Nanobody changes at the surface of ribosomal protein bS6

The target was small ribosomal subunit protein bS6 from Chloroflexota, possibly one domain of it: MREYELTFIVSPSGEEDQLQATIERVSRLVAGVEGEVTDVQPWGRRRLAYPIRHQRDGYFVTLRLRCRAQATAEIERALGLTEEVLRHLLVRWEAA

The starting binder was a 112-residue nanobody: EVQLVESGGGLVQAGGSLRLSCVASGITISDDILAWYRQPPGNERDWVATIRGGRTQYADSVKGRFTVSRDNAKNTLYLQMNSLEPEDTATYYCWDFDNNIWGQGTLVTVSS

A model of the two together, with the target as the first chain:
């Protein structure tokens, strides 16, 4: 078991509860590969760049999770198939 | 226009060092999550390092040899690469995660 930090951006274009529903879905994906989400840190709504016409926003969330190293590829694949997740970054978590 | 431009790649012998730069224009990157990725020839793009605020994170394969940093006054992300090995040969890309902007890459070739 290793610890990871997963940051992802949720589309603001769904229902107001889409953020919480997405966090729960991602948590279930992690549990599905016998992993565990140990911390959830929503950042709130942040501006996405590219102000050619309009600024766009997204909800940033960081999870700390524990899983086998082999499970990370499946987690990333499942996140890539999750429509409301615009992008993600999964990295090893290191204590300060 | 918004862009990230990498530089500093080149040919270096094993054991050597290089410092890569990624200069942002059209946006300010000081508060963003920034990362370096690399794509070895014929392979997929792999994560190398991430910087978020004062925190840095590294792939196991580069930990202890590579250092990511940024200079907010210059709007620039850096990757210091020491003790280079032939397996570090790749095109290196910078990525602004917050804005989903990639650079065009800079080639690093490490010869034995």
């Amino acid at each position: 078991m290793r610890e990871y930090e997963l940051t992802f951006i949720v589309s603001p274009s769904g229902e107001e509860d889409q953020l919480q529903a997405t966090i729960e879905r991602v948590s279930r994906l992690v549990a599905g590969v016998e992993g565990e989400v140990t911390d959830v840190q929503p950042w709130g709504r942040r501006r996405l760049a590219y102000p050619i016409r309009h600024q766009r926003d997204g909800y940033f969330v960081t999870l700390r999770l524990r899983c086998r190293a082999q499970a990370t590829a499946e987690i990333e694949r499942a996140l890539g198939l999750t429509e409301e997740v615009l992008r993600h970054l999964l990295v090893r978590w290191e204590a300060a | 226009e918004v862009q990230l431009v990498e530089s500093g790649g080149g040919l270096v012998q094993a054991g050597g060092s290089l410092r890569l730069s990624c200069v942002a224009s059209g946006i300010t990157i000081s508060d963003d999550i920034l990362a370096w990725y690399r794509q070895p020839p014929g392979n997929e793009r792999d994560w190398v390092a991430t910087i978020r605020g004062g925190r840095t994170q590294y792939a196991d394969s580069v930990k202890g040899r590579f250092t990511v940093s940024r200079d907010n006054a210059k709007n620039t992300l850096y990757l210091q690469m020491n003790s280079l090995e032939p397996e570090d040969t790749a095109t290196y890309y910078c990525w602004d995660f917050d804005n989903n902007i990639w650079g065009q890459g800079t080639l690093v070739t490490v010869s034995s």

The site lay mainly on the target's strands, with hydrophobic I9, W43, F60, L89 and V91 among polar T7 and charged R2, E5, R46, R87 and R92. Target loop residues L48 to Y50, W93 and E94 also contributed. Every structure and binding effect described here was computed, and none was measured. Residues are numbered sequentially along each chain, without an antibody scheme. Each mutant was built on and compared with the baseline, the best design up to that point.

Mutant 1 was R52K+R55S+F97Y+N99W. In the binder's CDR2, R52 touched target W43 and T62, and R55 formed a salt bridge with target E5. In CDR3, F97 nestled among target T7, I9, F60, R87, H88 and L89, while N99 hydrogen-bonded to the target's A49 backbone. Predicted binding went down sharply. No reliable pose emerged, and the blame could not be assigned to any one change.

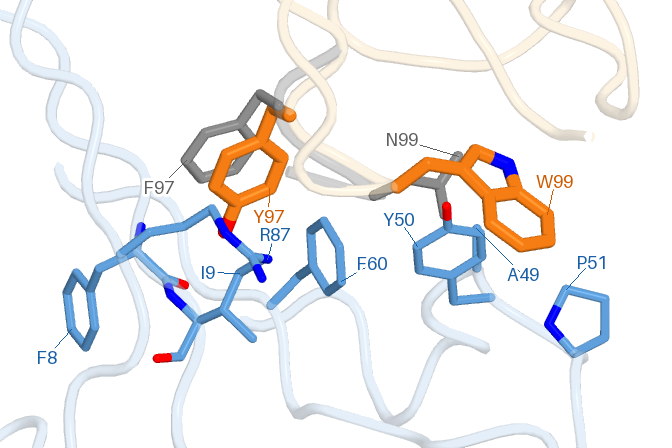
F97Y+N99W laid onto the earlier pose near target I9, A49, Y50 and F60, with old side chains gray, new ones orange and target residues blue. In every panel, a dashed line is a polar contact in that particular model; the text goes by what most predictions agree on, which may be fewer bonds.

Mutant 2 was R55I+T56S+F97D+D98S. Besides R55 and F97, it replaced binder T56, which grazed target E94, and D98, which paired with target R46, leaned on F60 and made a backbone hydrogen bond to R87. Under these changes, modelled binding was far worse, with no dependable placement. Putting a carboxylate in F97's largely hydrophobic niche was one plausible cost among several.

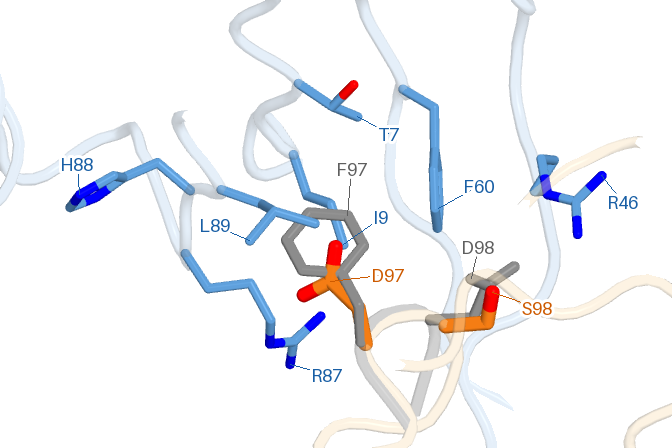
F97D+D98S laid onto the earlier pose near target I9, R46, F60 and R87.

Mutant 3 was G53Q, at a CDR2 position without lasting target contact. When it was introduced, predicted binding improved, and it became the baseline. Q53 found no stable partner either, but binder R52 gained a hydrogen bond to target T7, while binder I33 left T7 and D60 neared the like-charged target E94. The contacts gave no clear explanation, although replacing a flexible glycine may have steadied the loop.

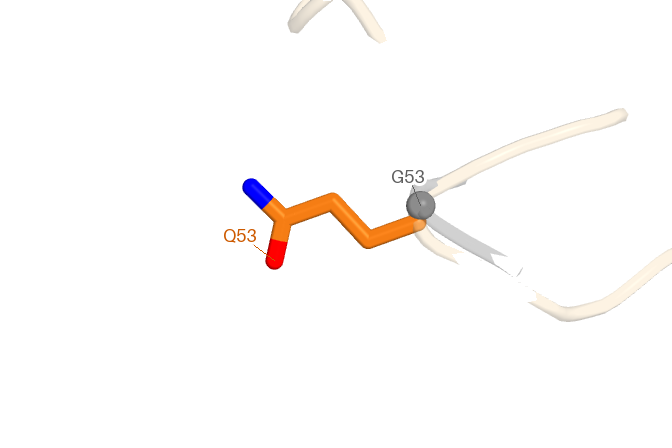
G53Q, with no target residue close enough to be drawn.

Mutant 4 was F97W, replacing the binder ring that lay against target I9, F60, L89 and their neighbors. This binder was predicted to underperform the baseline by a wide margin, and it could not be placed with confidence. Tryptophan is also aromatic, so the result suggested a niche selective for shape.

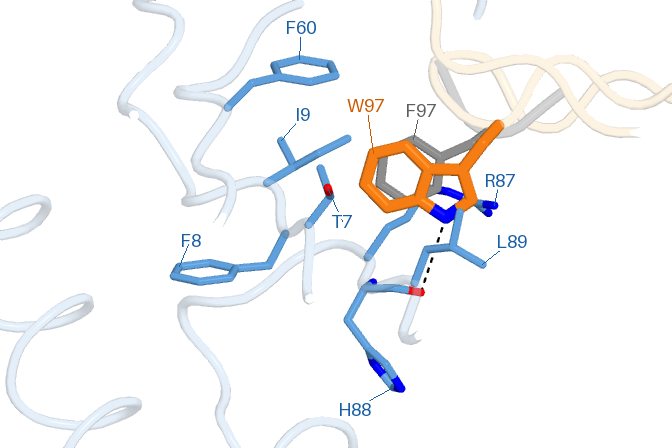
F97W among target T7, I9, F60, R87 and L89.

Mutant 5 was I27L+D32Y+Y58R+N100Q. Binder I27 had no regular partner, D32 and Y58 brushed target R46 and R92 respectively, and N100 rested on target R87. As a result of these changes, much of the predicted affinity was lost. Without a trustworthy pose, the cause stayed unknown.

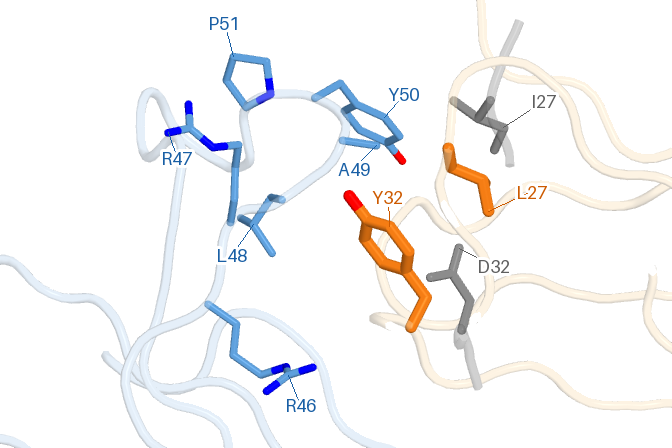
D32Y+I27L near target R46, L48, A49 and Y50.

Mutant 6 was R52Y. In this baseline, the binder's arginine formed a salt bridge with target E5 and a hydrogen bond with T7. The prediction marked it as probably a much worse binder, with no settled pose. A broad, rigid ring may have fitted poorly where a flexible chain had lain.

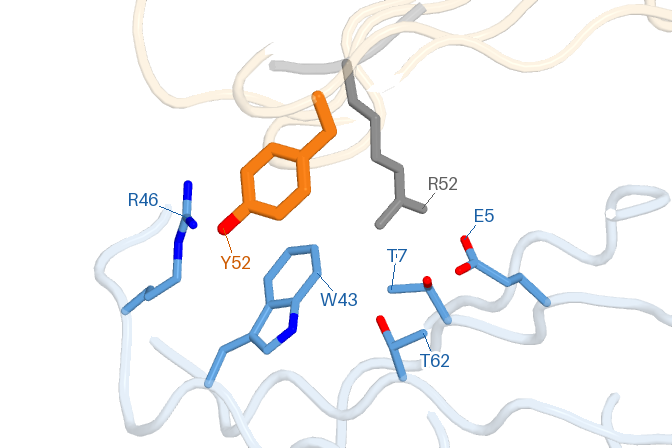
R52Y near target E5, T7, W43 and T62.

Mutant 7 was D32S+R52S+R55A+N99Y. Binder R52 and R55 both paired with target E5, while D32 skimmed target R46 and N99 lightly met the target's L48 to Y50 loop and R87. Computed binding fell steeply, and the complex was left undefined. Stripping both arginines from E5 may have contributed.

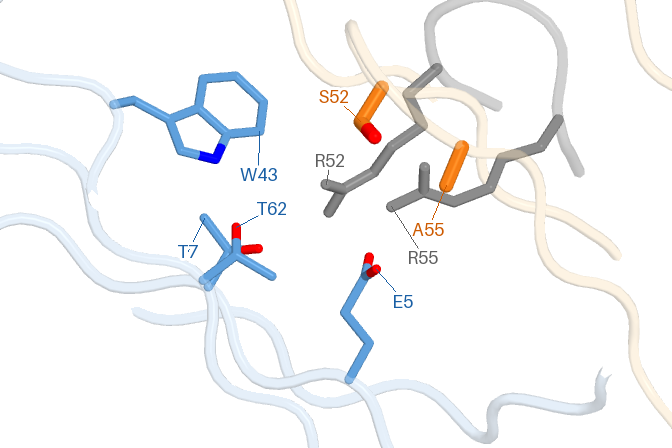
R52S+R55A near target E5, T7 and W43.

Mutant 8 was T50W, at a CDR2 residue in slight contact with target L89 and V91. Under T50W, predicted binding was far worse, and no convincing pose formed. Those hydrophobic neighbors might have welcomed more nonpolar surface, but there was probably too little room for an indole.

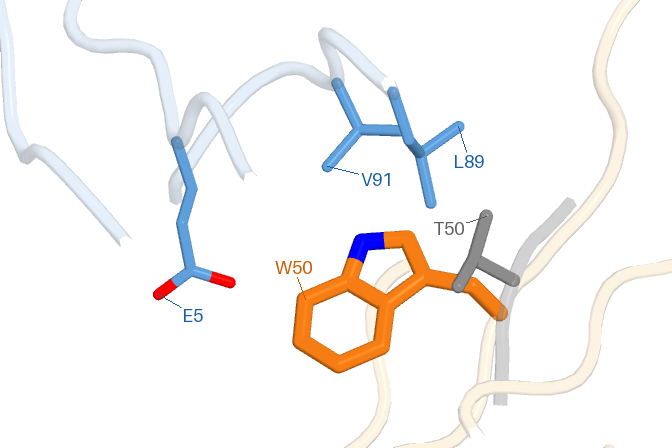
T50W beside target E5, L89 and V91.

Mutant 9 was D98G, removing the binder side chain that engaged target R46 and F60. With glycine in place, modelled binding declined greatly. The backbone hydrogen bond to target R87 survived, but both side-chain contacts disappeared, as did the salt bridge from binder D60 to target R2. Lost packing and a looser CDR3 were likely costs.

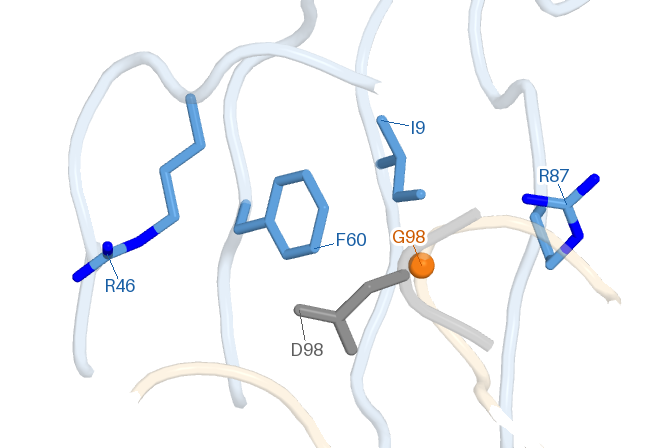
D98G near target I9, R46, F60 and R87.

Mutant 10 was I27T+I33V+Q57H+D98T. Binder I27 stood clear of the target, I33 lay on target W43, Q57 hydrogen-bonded to target E5, and D98 met target R46, F60 and R87. This binder was predicted to fall far short of the baseline. V33 kept W43, and H57 kept E5 while adding target V91, R92 and W93, but T98 retained only F60. The losses at position 98 may have outweighed the additions, though no change was isolated.

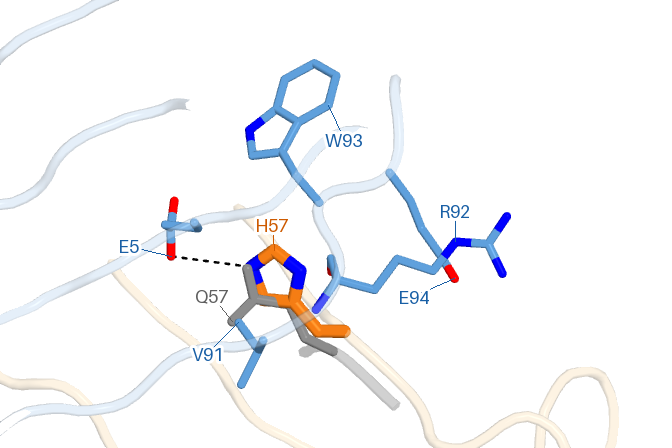
Q57H beside target E5, V91, R92 and W93.

Mutant 11 was Q57N+N100D, altering the binder residues that hydrogen-bonded to target E5 and rested on target R87. Predicted affinity was gained, and both changes entered the baseline. N57 traded E5 for packing on target V91 and a hydrogen bond to the R92 backbone, while D100 added a salt bridge to R87. Binder R55 and Y58 also formed hydrogen bonds with target E94. Better charge pairing and a closer CDR2 fit could each have helped.

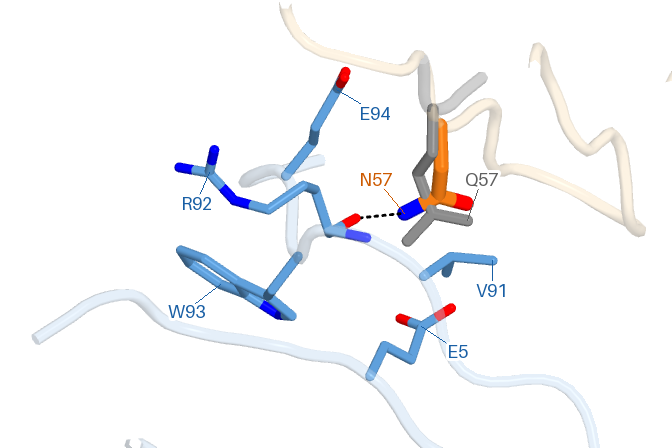
Q57N beside target E5, V91, R92 and E94.

Mutant 12 was N57S+F97E. Binder N57 held target V91 and R92, and F97 filled its niche by target I9, F60 and L89. The mutant was computed to be a far weaker binder and lacked a credible pose. Burying a charge at position 97 seemed the likelier problem, though serine could have contributed.

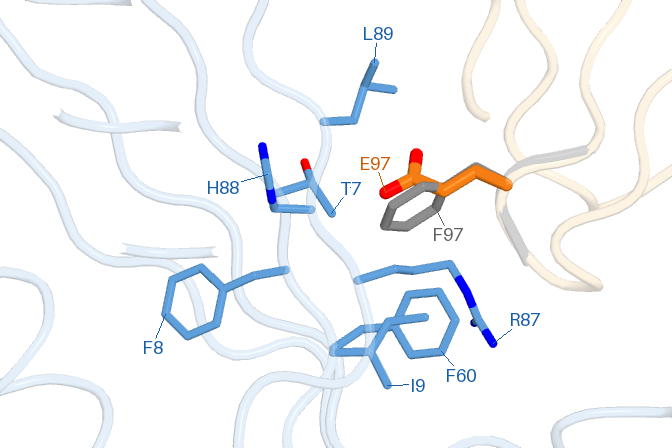
F97E laid onto the earlier pose among target I9, F60, R87 and L89.

Mutant 13 was R52I+G54R. Binder R52 paired with target E5 and lay on W43, whereas G54 had no persistent contact. Predicted binding stayed about where it was, so the baseline was kept. I52 held W43 without the salt bridge, R54 found no partner, and binder R55 and Y58 lost their hydrogen bonds to target E94. Position 52 apparently did not need a charge, at least with R55 present and R54 added.

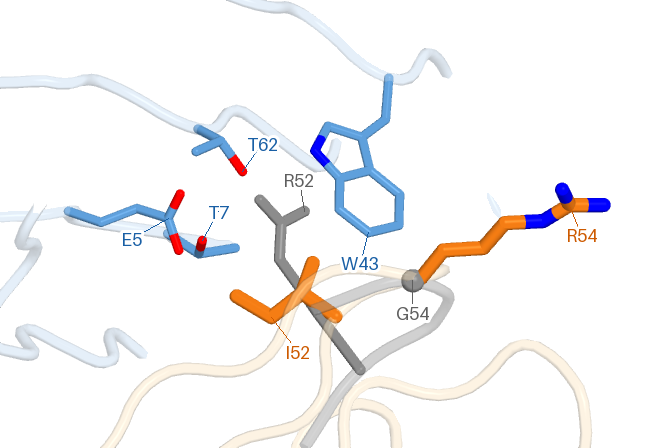
R52I+G54R near target E5, T7, W43 and T62.

Mutant 14 was F97L, again at the binder ring surrounded by target T7, I9, F60, R87, H88 and L89. Under F97L, expected binding was far worse, and the pose became uncertain. Hydrophobicity alone seemed insufficient, since the smaller, branched leucine probably could not match a flat phenyl ring.

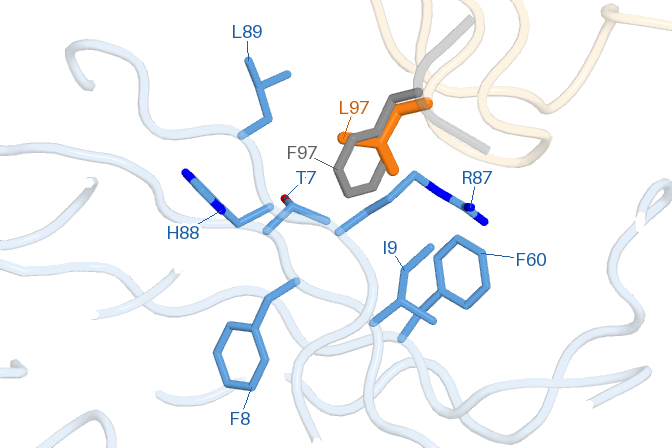
F97L among target T7, I9, F60 and L89.

Mutant 15 was N99S, shortening the CDR3 residue that hydrogen-bonded to the target's A49 backbone. Predicted binding declined, though less drastically than with F97L. S99 only grazed target A49, Y50 and R87, probably because it was too short to make asparagine's bond.

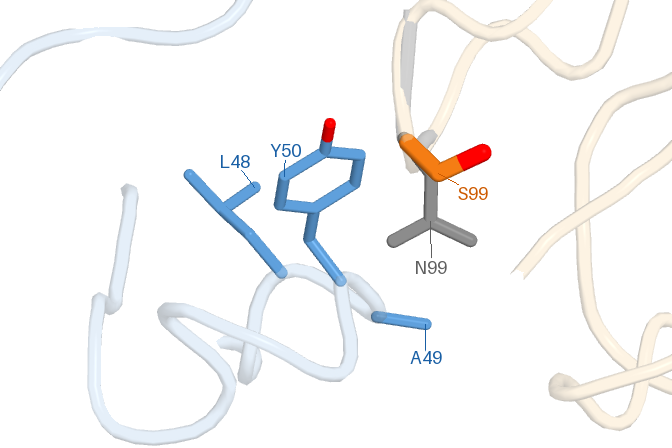
N99S beside target L48, A49 and Y50.

Mutant 16 was D31W+D32E+R55W+N57I. The binder's two CDR1 aspartates lay at the edge of target R46, R55 bonded to target E5 and E94, and N57 met target V91 and R92. This binder trailed the baseline badly in the prediction and had no reliable orientation. Hydrophobic side chains at 55 and 57 could not have made the old polar bonds, which was one possible cause.

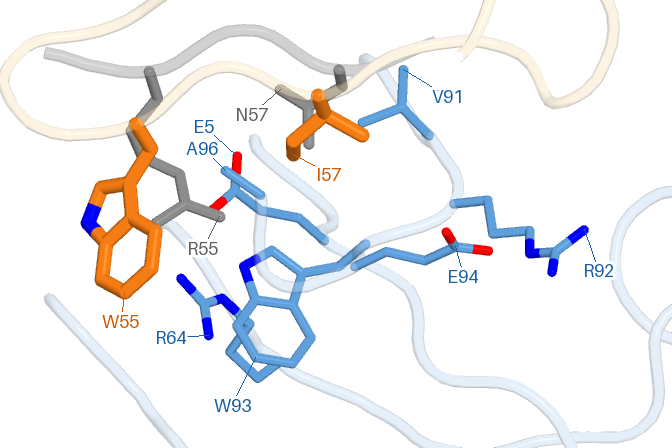
N57I+R55W near target E5, V91, R92 and E94.

Mutant 17 was D98F, replacing the binder's partner for target R46 and F60. A large share of the computed affinity was lost. Yet F98 packed against target W43, R46 and F60 and kept the backbone bond to R87. The salt bridge went, as did binder Y58's bond to target E94. The extra packing evidently did not pay, perhaps because this partly polar spot suited a compact polar group.

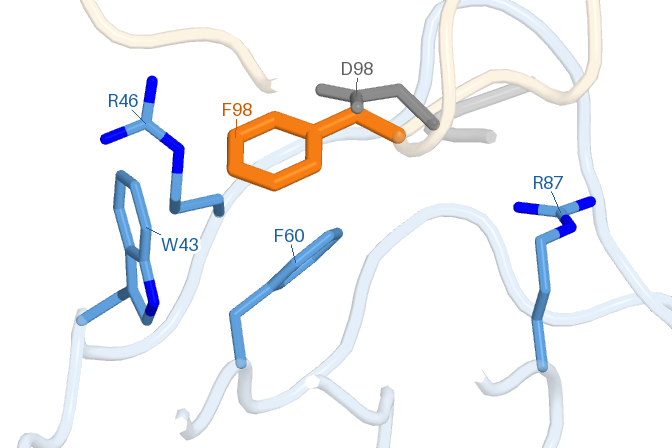
D98F beside target W43, R46, F60 and R87.

Mutant 18 was R52I+G54R+Y58R+D98N. Binder R52 touched target E5 and W43, G54 was free, Y58 bonded through its backbone to target E94, and D98 engaged target R46, F60 and R87. The prediction indicated a better binder, and all these changes were carried forward. R58 added a salt bridge to E94, while N98 kept F60 and R87 but gave up R46. Binder Q53 reached target W43, and N57 reached target E5 and W93. Because R52I+G54R had been neutral, the gain probably involved Y58R, D98N or both.

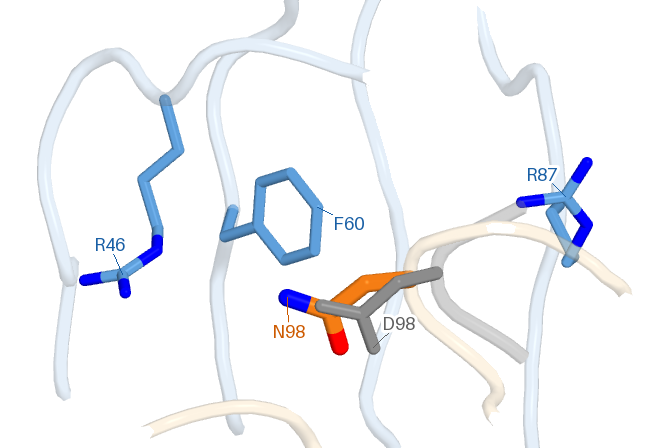
D98N beside target R46, F60 and R87.

Mutant 19 was I33F+F97Y. Binder I33 lay against target T7, W43 and F60, and F97 shared T7 and F60 from its own niche. Modelled binding dropped sharply, leaving no secure pose. Either enlargement could have crowded this patch, and tyrosine's hydroxyl may have lacked a partner.

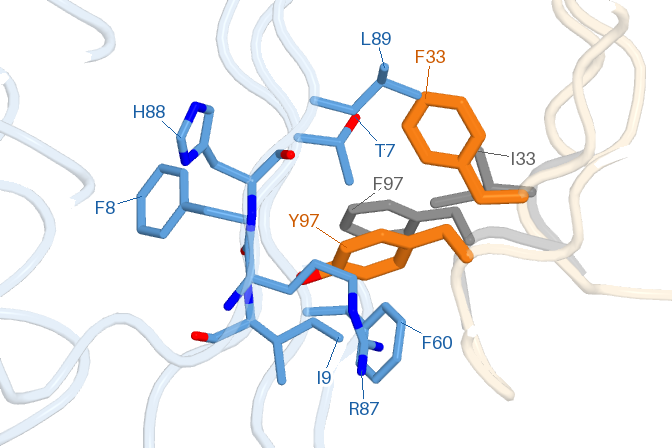
F97Y+I33F laid onto the earlier pose near target T7, I9, F60 and L89.

The best design overall was mutant 18, which had a confidently modelled interface and was predicted to bind far better than the starting nanobody. It carried R52I+G53Q+G54R+Q57N+Y58R+D98N+N100D: EVQLVESGGGLVQAGGSLRLSCVASGITISDDILAWYRQPPGNERDWVATIIQRRTNRADSVKGRFTVSRDNAKNTLYLQMNSLEPEDTATYYCWDFNNDIWGQGTLVTVSS

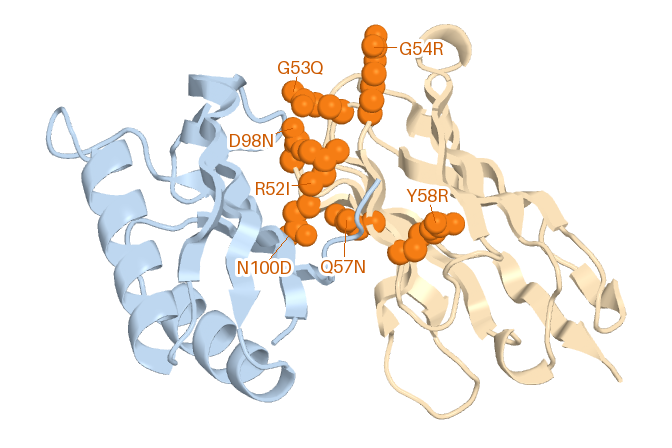
The whole final complex, with the target pale blue, the binder pale orange and side chains that differ from the start as orange spheres.

The predictions favored phenylalanine at binder position 97, seated among target T7, I9, F60, R87, H88 and L89, and every mutant that replaced it lost its pose. Beside it, they favored aspartate or asparagine at 98, packing on target F60 with a backbone bond to R87, and asparagine at 99 to reach the target's A49 backbone. Binder I33, I52 and Q53 covered target W43, while W47 and N57 covered target V91. Around this core, the preferred design matched charges, with binder R55 against target E5, R58 against E94, D60 against R92 and D100 against R87, although none of those pairs was tested alone. The predictions argued against large aromatic rings at binder positions 50, 52 and 98, glycine at 98, serine at 99 and any tested departure from F97.